# A nanobody interface on a Juglandaceae lipid-transfer protein

A phenylalanine set in a loop marks this site on the target, a non-specific lipid-transfer protein from Juglandaceae. The site also takes in hydrophobic helix surfaces and a glycine-rich loop. All structures and binding changes described here come from computational assessment of predicted interfaces, not from measurement.

Target sequence: MERKTNLMAFGLMMMLLILSATTARADLCQDALKSLMPCFAFLTGFSPPPPNAGCCQGAQDVLNKATTSADRKALCVCFKNVIGQGGILPDRAEQLPELCNVKTPVPIRSDVDCDKL

Starting nanobody: DVQLVESGGGLVQPGGSLRLSCVASGFYFIIFIMGWVRQAPGKGLEWVSDIHGDGTTYYADSVKGRFAISRDNAKNTLYLQMNRLKPEDTAVYYCARHSPGRKRDRLDDIDIAGQGTQVTVSS

The two are predicted to dock like this:
């Protein structure tokens, strides 16, 4: 009785840990897009330059969270895919770091080799 | 595969209400301007409403004050709440995804639309 109860509790704990690990790792792109949401009026061309303060703060926040080479590569792939889908203007995406005075090692272009970051 | 699937259409009396839904898949929903267009029997397409990723909304004059567009970016879902419906609102309603950029004719920037949902306002 006690061995079966302990095994079920251990198995449930292990399953919860596995589920937590798998759901937390794929979201860097989604979190970045949420942070950049104030930029979308500028990036889609609906609003004129410059991007607003919320957009520029969001851009800085994304870069502050990209602390490893793996993070920067993941964001590079994310932004490449986003631009490739054609929802935002590529020229505006490329201008954003300079207009916000944000220095980024992550290129914002669809033609980037993300493995060479 | 990019898909837009509309639902919520039906038959309603004048003055009634309907809520349309559109479930999107196959693209980053949050970055696209989404909208509704409609086609009345024997007529061309008419732009109804747009909503941007940040929630900013725009309406045709014919529906302003009666229709409310919204989106749930976490569920990849677009909505149209239609109130005080008139017989003139009878149409097939299409969920639409827009390409970026500034356009004169909002219909020209639609790059994909769903198959539509029928709304009929009749006694």

Numbering is sequential along each chain, not by an antibody scheme. Initially, Y28, I30, I31 and F32 of the binder's first recognition loop, CDR1, cover the target's helices and glycine-rich loop. Binder H52 and Y58, around CDR2, meet the loop phenylalanine, target F46, while P100 and G101 of CDR3 reach target T44.

## The contacts around target T44

For binding to the target, T56S with G101R is predicted to be very harmful. Binder T56 has no stable contact to lose, whereas G101 forms a backbone hydrogen bond with target T44. The variant cannot be placed reliably, and neither mutation can be blamed alone.

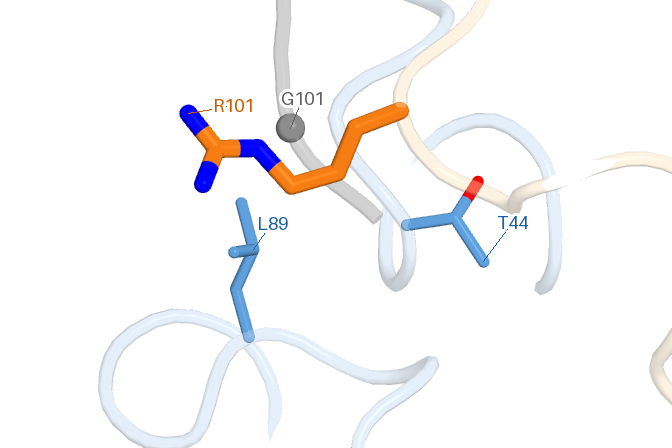
G101R near target T44 and L89, with the old side chain gray, the new one orange and target residues blue. These views use one predicted model apiece and draw its polar contacts as dashes; only those that persist from model to model count as bonds in the text.

With I33V, Y58V and P100H introduced, predicted affinity falls sharply. Originally, binder I33 grazes target T44, Y58 rests on target F46, and P100 fits against target T44 and G86 through L89. No dependable pose emerges; histidine may crowd the proline's niche, though the mutations are not separated.

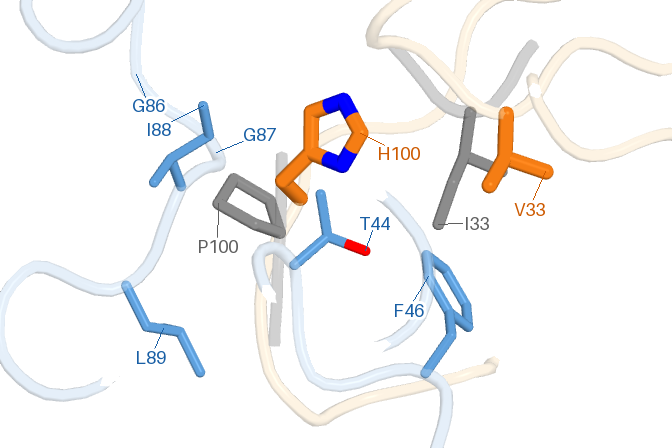
P100H and I33V with target T44, F46 and G86 through L89.

## CDR1 and the helical face

Introduced together, Y28Q and F32H severely impair modelled binding. Binder Y28 lies across target C29, L33, N81, V82 and Q85, with a backbone hydrogen bond to the last, while binder F32 covers target Q85 through G87. More polar replacements plausibly sacrifice this aromatic packing, although their arrangement is uncertain.

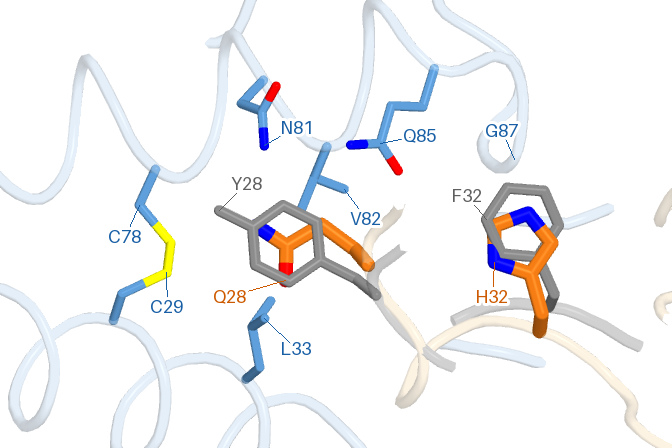
Y28Q and F32H with target C29, L33, V82, Q85 and G87.

With F27W and I33T in place, the binder is predicted to underperform the starting design. The original residues only brush target Q85 and T44, respectively, and the variant has no trustworthy pose, so the contacts leave the loss unexplained.

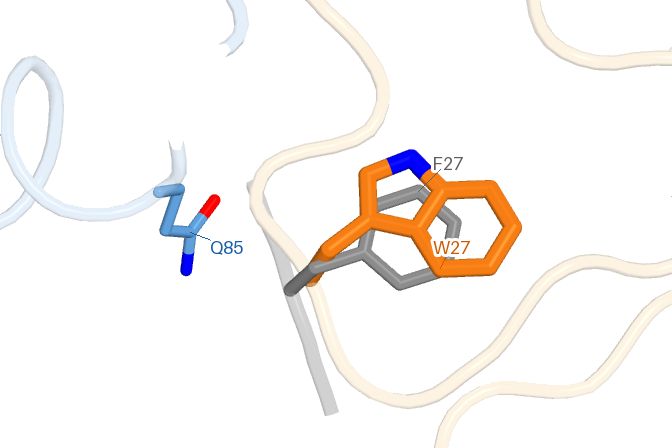
F27W beside target Q85.

The pair I31V and G53S is computed to be highly beneficial to binding. Binder V31 keeps the isoleucine's contacts with target F40, V82 and G87 and adds target L33. In CDR2, S53 settles against target F40, which glycine scarcely reached. Small adjustments in volume may thus improve the fit around this ring, and both mutations are carried forward.

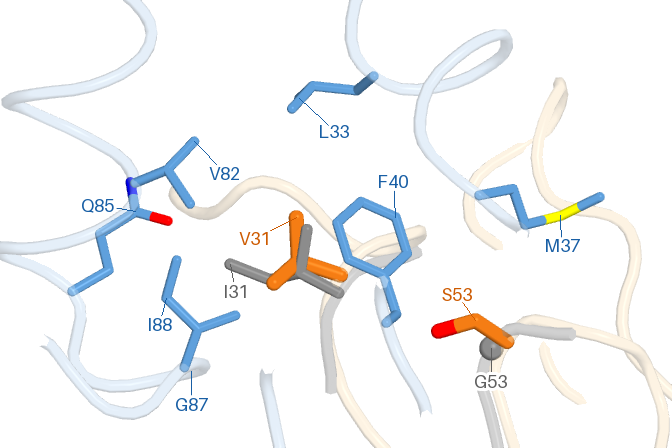
I31V and G53S with target L33, M37, F40, V82 and G87.

Once Y28R and S53R are introduced, expected affinity drops far below that of the best design so far. The complex is poorly defined, but long, charged side chains probably suit neither the tyrosine's largely nonpolar helical patch nor the serine's place against target F40.

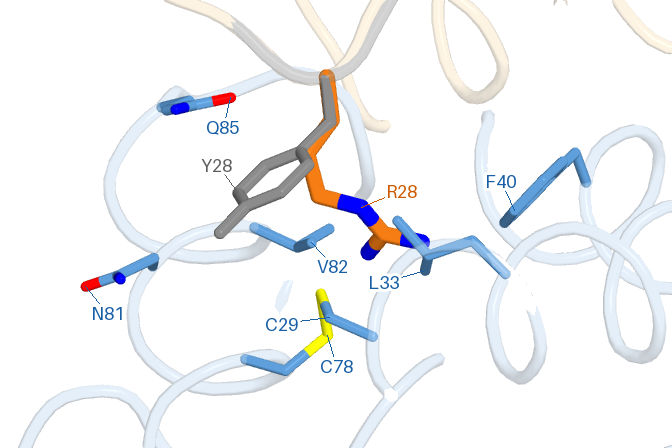
Y28R, laid onto the earlier design's pose, with target C29, L33, N81, V82 and Q85.

In this binder, F27N with Y28F greatly weakens predicted binding. Binder position 27 loses a ring that skims target Q85, and position 28 loses only its hydroxyl. That hydroxyl may matter, or F27 may support the loop's shape; without a credible pose, the question stays open.

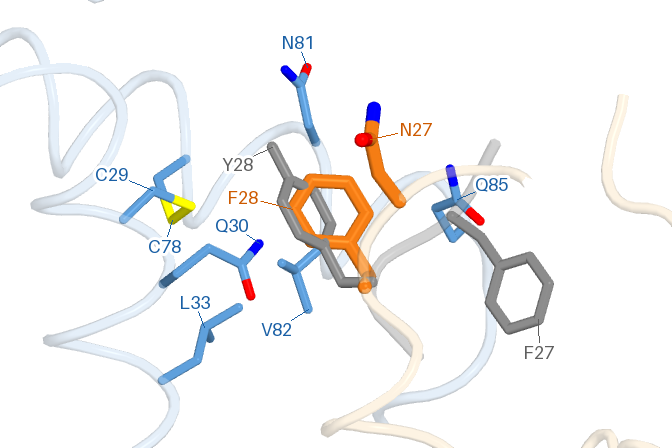
Y28F and F27N with target C29, Q30, L33, N81 and Q85.

Carrying Y28V, S53L and R102F, the binder is predicted to trail the best design so far by a wide margin. The replaced residues contact the target's helical patch, F40 and F46, respectively. The new geometry is unresolved, but valine may be too short to replace tyrosine, and leucine too bulky to replace serine.

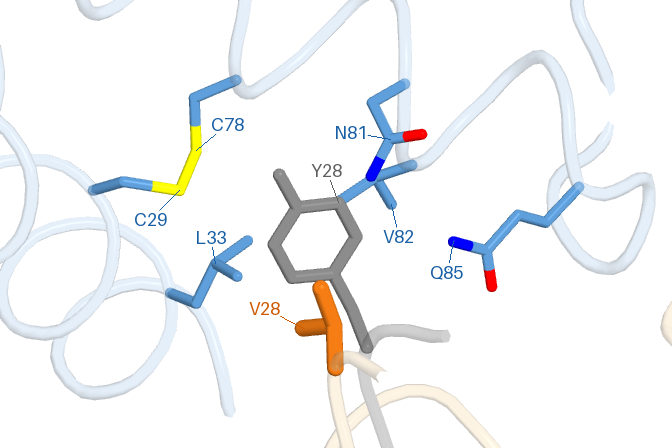
Y28V with target C29, L33, N81, V82 and Q85.

## The surface from target M37 to F46

For target binding, I33V with H52L is beneficial in the model. Binder V33 now lies against target T44 and F46, where isoleucine only grazed the threonine, and L52 preserves the histidine's contact with target F46. Binder V31 loses target G87, but aliphatic packing around the aromatic ring apparently compensates. Both mutations are retained.

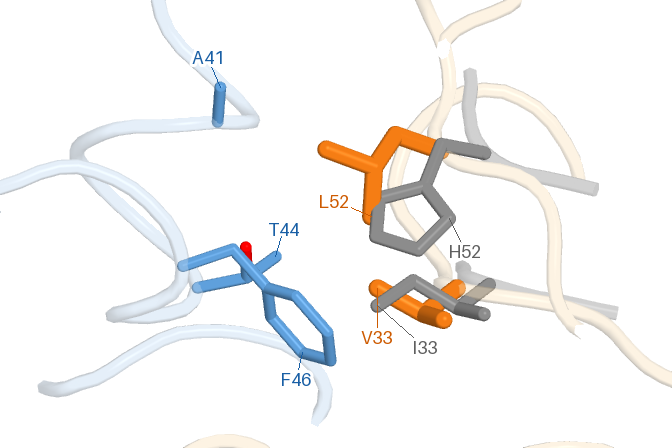
I33V and H52L with target A41, T44 and F46.

With V33L, S53I and R106W added, computed affinity falls steeply. Beforehand, binder V33 meets target T44 and F46, S53 meets target M37 and F40, and R106 hardly reaches target F46. Every replacement is bulkier, which suggests crowding, although no reliable structure confirms it.

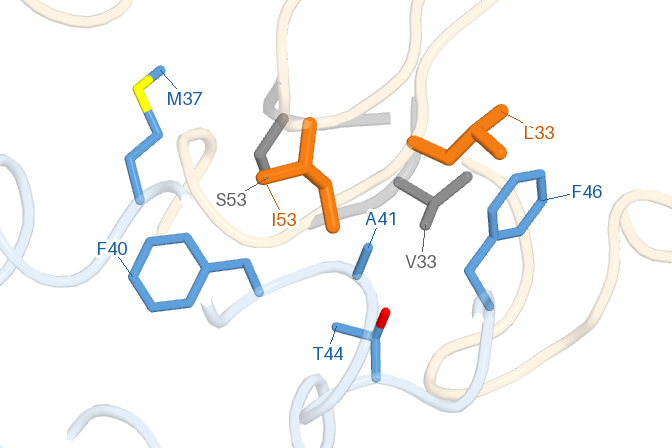
S53I and V33L with target M37, F40, T44 and F46.

When combined, I30W and S53L strongly impair predicted binding. Binder I30 already nestles among target L33, K34, M37 and F40, and binder S53 shares the last two. The variant's placement is uncertain, but this helical surface seems to leave little room for larger hydrophobic groups.

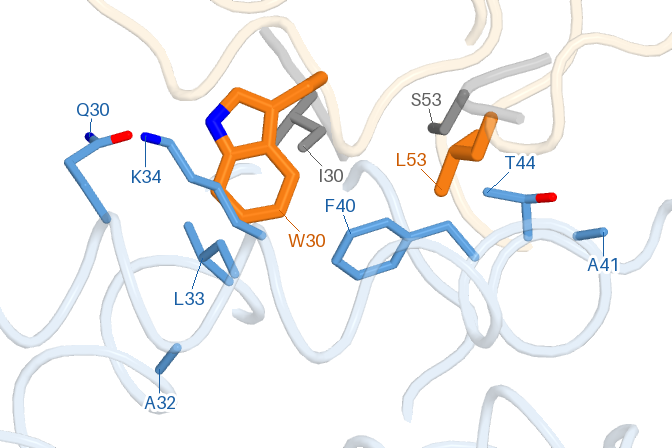
I30W and S53L, laid onto the earlier design's pose, with target L33, K34, F40 and A41.

With F32Q and D54Y in place, the binder is expected to perform far worse than the best design so far. Binder Y54 engages target M37 and P38, where aspartate made only glancing contacts, and V31 gains target I88. However, binder Q32 barely reaches the target glycines that phenylalanine covered, and binder I30, P100 and R102 lose target F40, T44 and F46, respectively. The new packing seems insufficient to offset these losses.

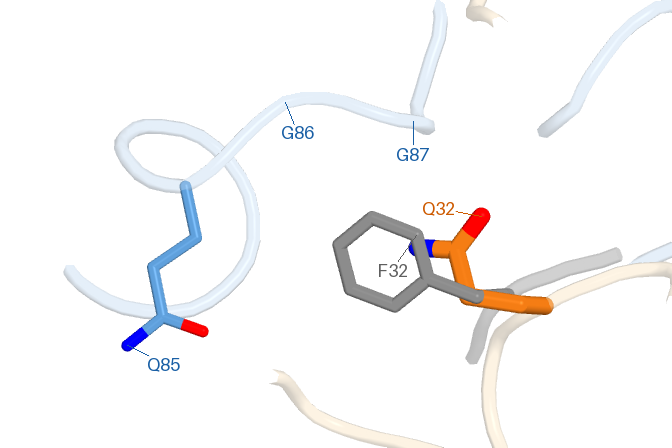
F32Q with target Q85, G86 and G87.

The combination of I30W, D54M and R106F is predicted to be very damaging. Binder D54 and R106 lie at the margins, near target M37 and F46, respectively, whereas I30 is closely packed. No convincing pose results. A second loss involving W30 is consistent with crowding there, without isolating it.

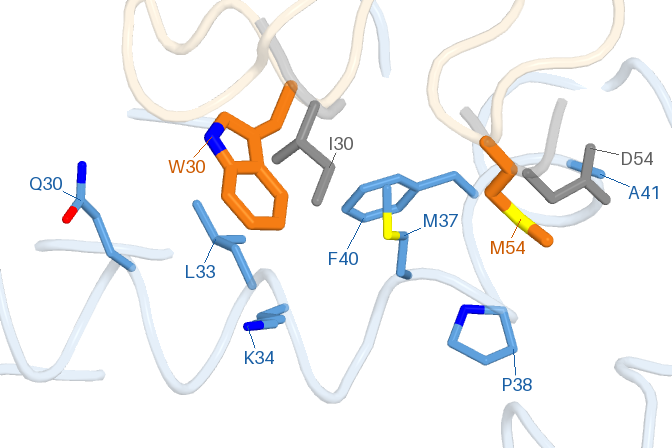
I30W and D54M with target L33, K34, M37, P38 and F40.

## CDR3 and the target's loops

With D54L and P100Y introduced, modelled affinity declines sharply. The binder adopts a different pose: Y100 meets target N81 instead of the proline's niche, and the formerly peripheral position 54 lands on target F40, L43, T44 and I88. Tyrosine may be too large for the original site.

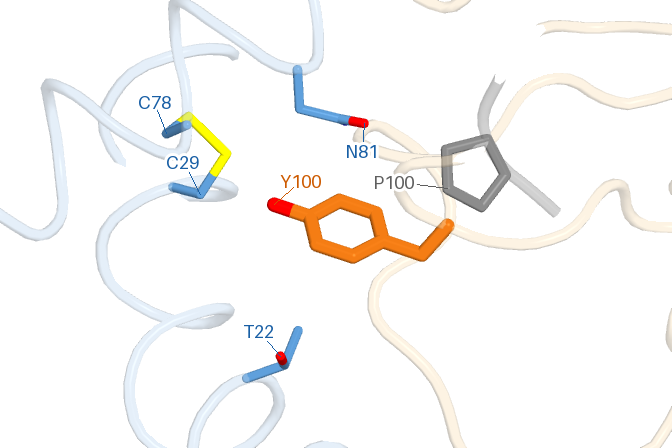
P100Y, with the old binder laid onto the new pose, near target T22, C29, C78 and N81.

When introduced into this binder, P100A, G101R and D105S improve predicted binding. Binder A100 packs less widely than proline but keeps target I88 and L89 and gains a backbone hydrogen bond with target G86, plausibly because alanine has the amide hydrogen that proline lacks. Binder R101 retains the backbone bond to target T44 and adds packing on target G45 and F46. Binder Y58 and R102 release that phenylalanine, with R102 moving to target L89, while position 105 still has no steady contact.

All three mutations are kept. G101R also appeared in the unfavorable first variant, so its effect may depend on its neighbors, or T56S may have caused that loss.

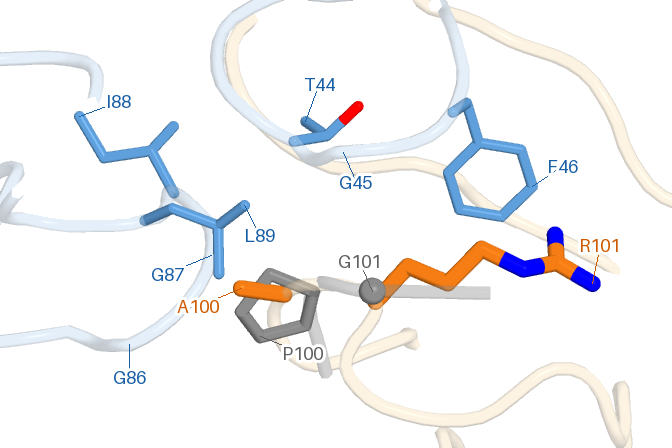
P100A and G101R with target T44 through F46 and G86 through L89.

With F32L, V33F and A100F in place, the binder falls far short of the best design so far in predicted binding. Binder F100 loses the bond to target G86 and the packing on target I88 and L89, L32 retains only target G87, and F33 exchanges target T44 for A41. Binder Y28, I30 and L52 also shed contacts. Gains elsewhere, including a hydrogen bond from binder R97 to the target Q85 backbone, apparently cannot compensate.

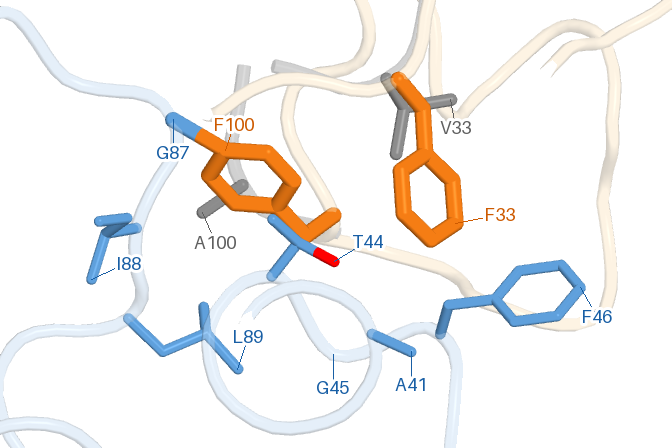
A100F and V33F with target A41, T44, F46, I88 and L89.

## The interface as a whole

The best design overall carries I31V, I33V, H52L, G53S, P100A, G101R and D105S. Its interface is modelled with confidence, and it is predicted to bind far better than the starting nanobody.

Final sequence: DVQLVESGGGLVQPGGSLRLSCVASGFYFIVFVMGWVRQAPGKGLEWVSDILSDGTTYYADSVKGRFAISRDNAKNTLYLQMNRLKPEDTAVYYCARHSARRKRSRLDDIDIAGQGTQVTVSS

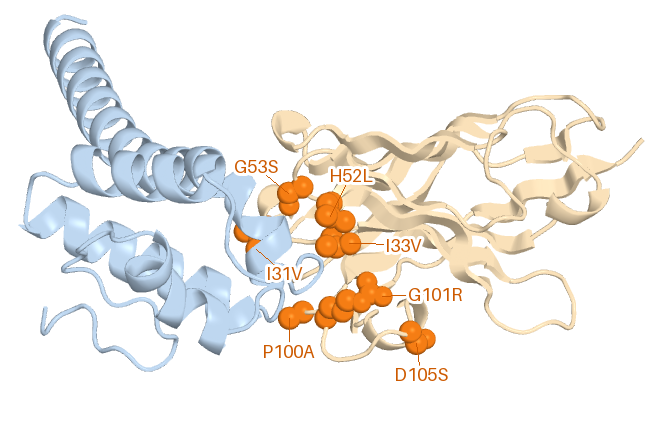
The final complex, with the target pale blue, the binder pale orange and side chains that differ from the start as orange spheres.

Because every variant combines mutations, preferences at single positions remain inferences. Against the target's helices, the predictions favor tyrosine at binder position 28, modest aliphatic residues at 30 and 31, and a small serine at 53, with phenylalanine at 32 covering the target's glycines. Around target F46, they favor binder V33, L52 and R101. Alanine at binder position 100 lets CDR3 bridge both target loops, bonding to the backbone of target G86 while binder R101 bonds to that of target T44.

The predictions disfavor variants that replace binder Y28 or F32, or that put bulky residues at binder positions 30, 33, 53 or 100. This target appears to reward close fit and backbone pairing more than added hydrophobic volume.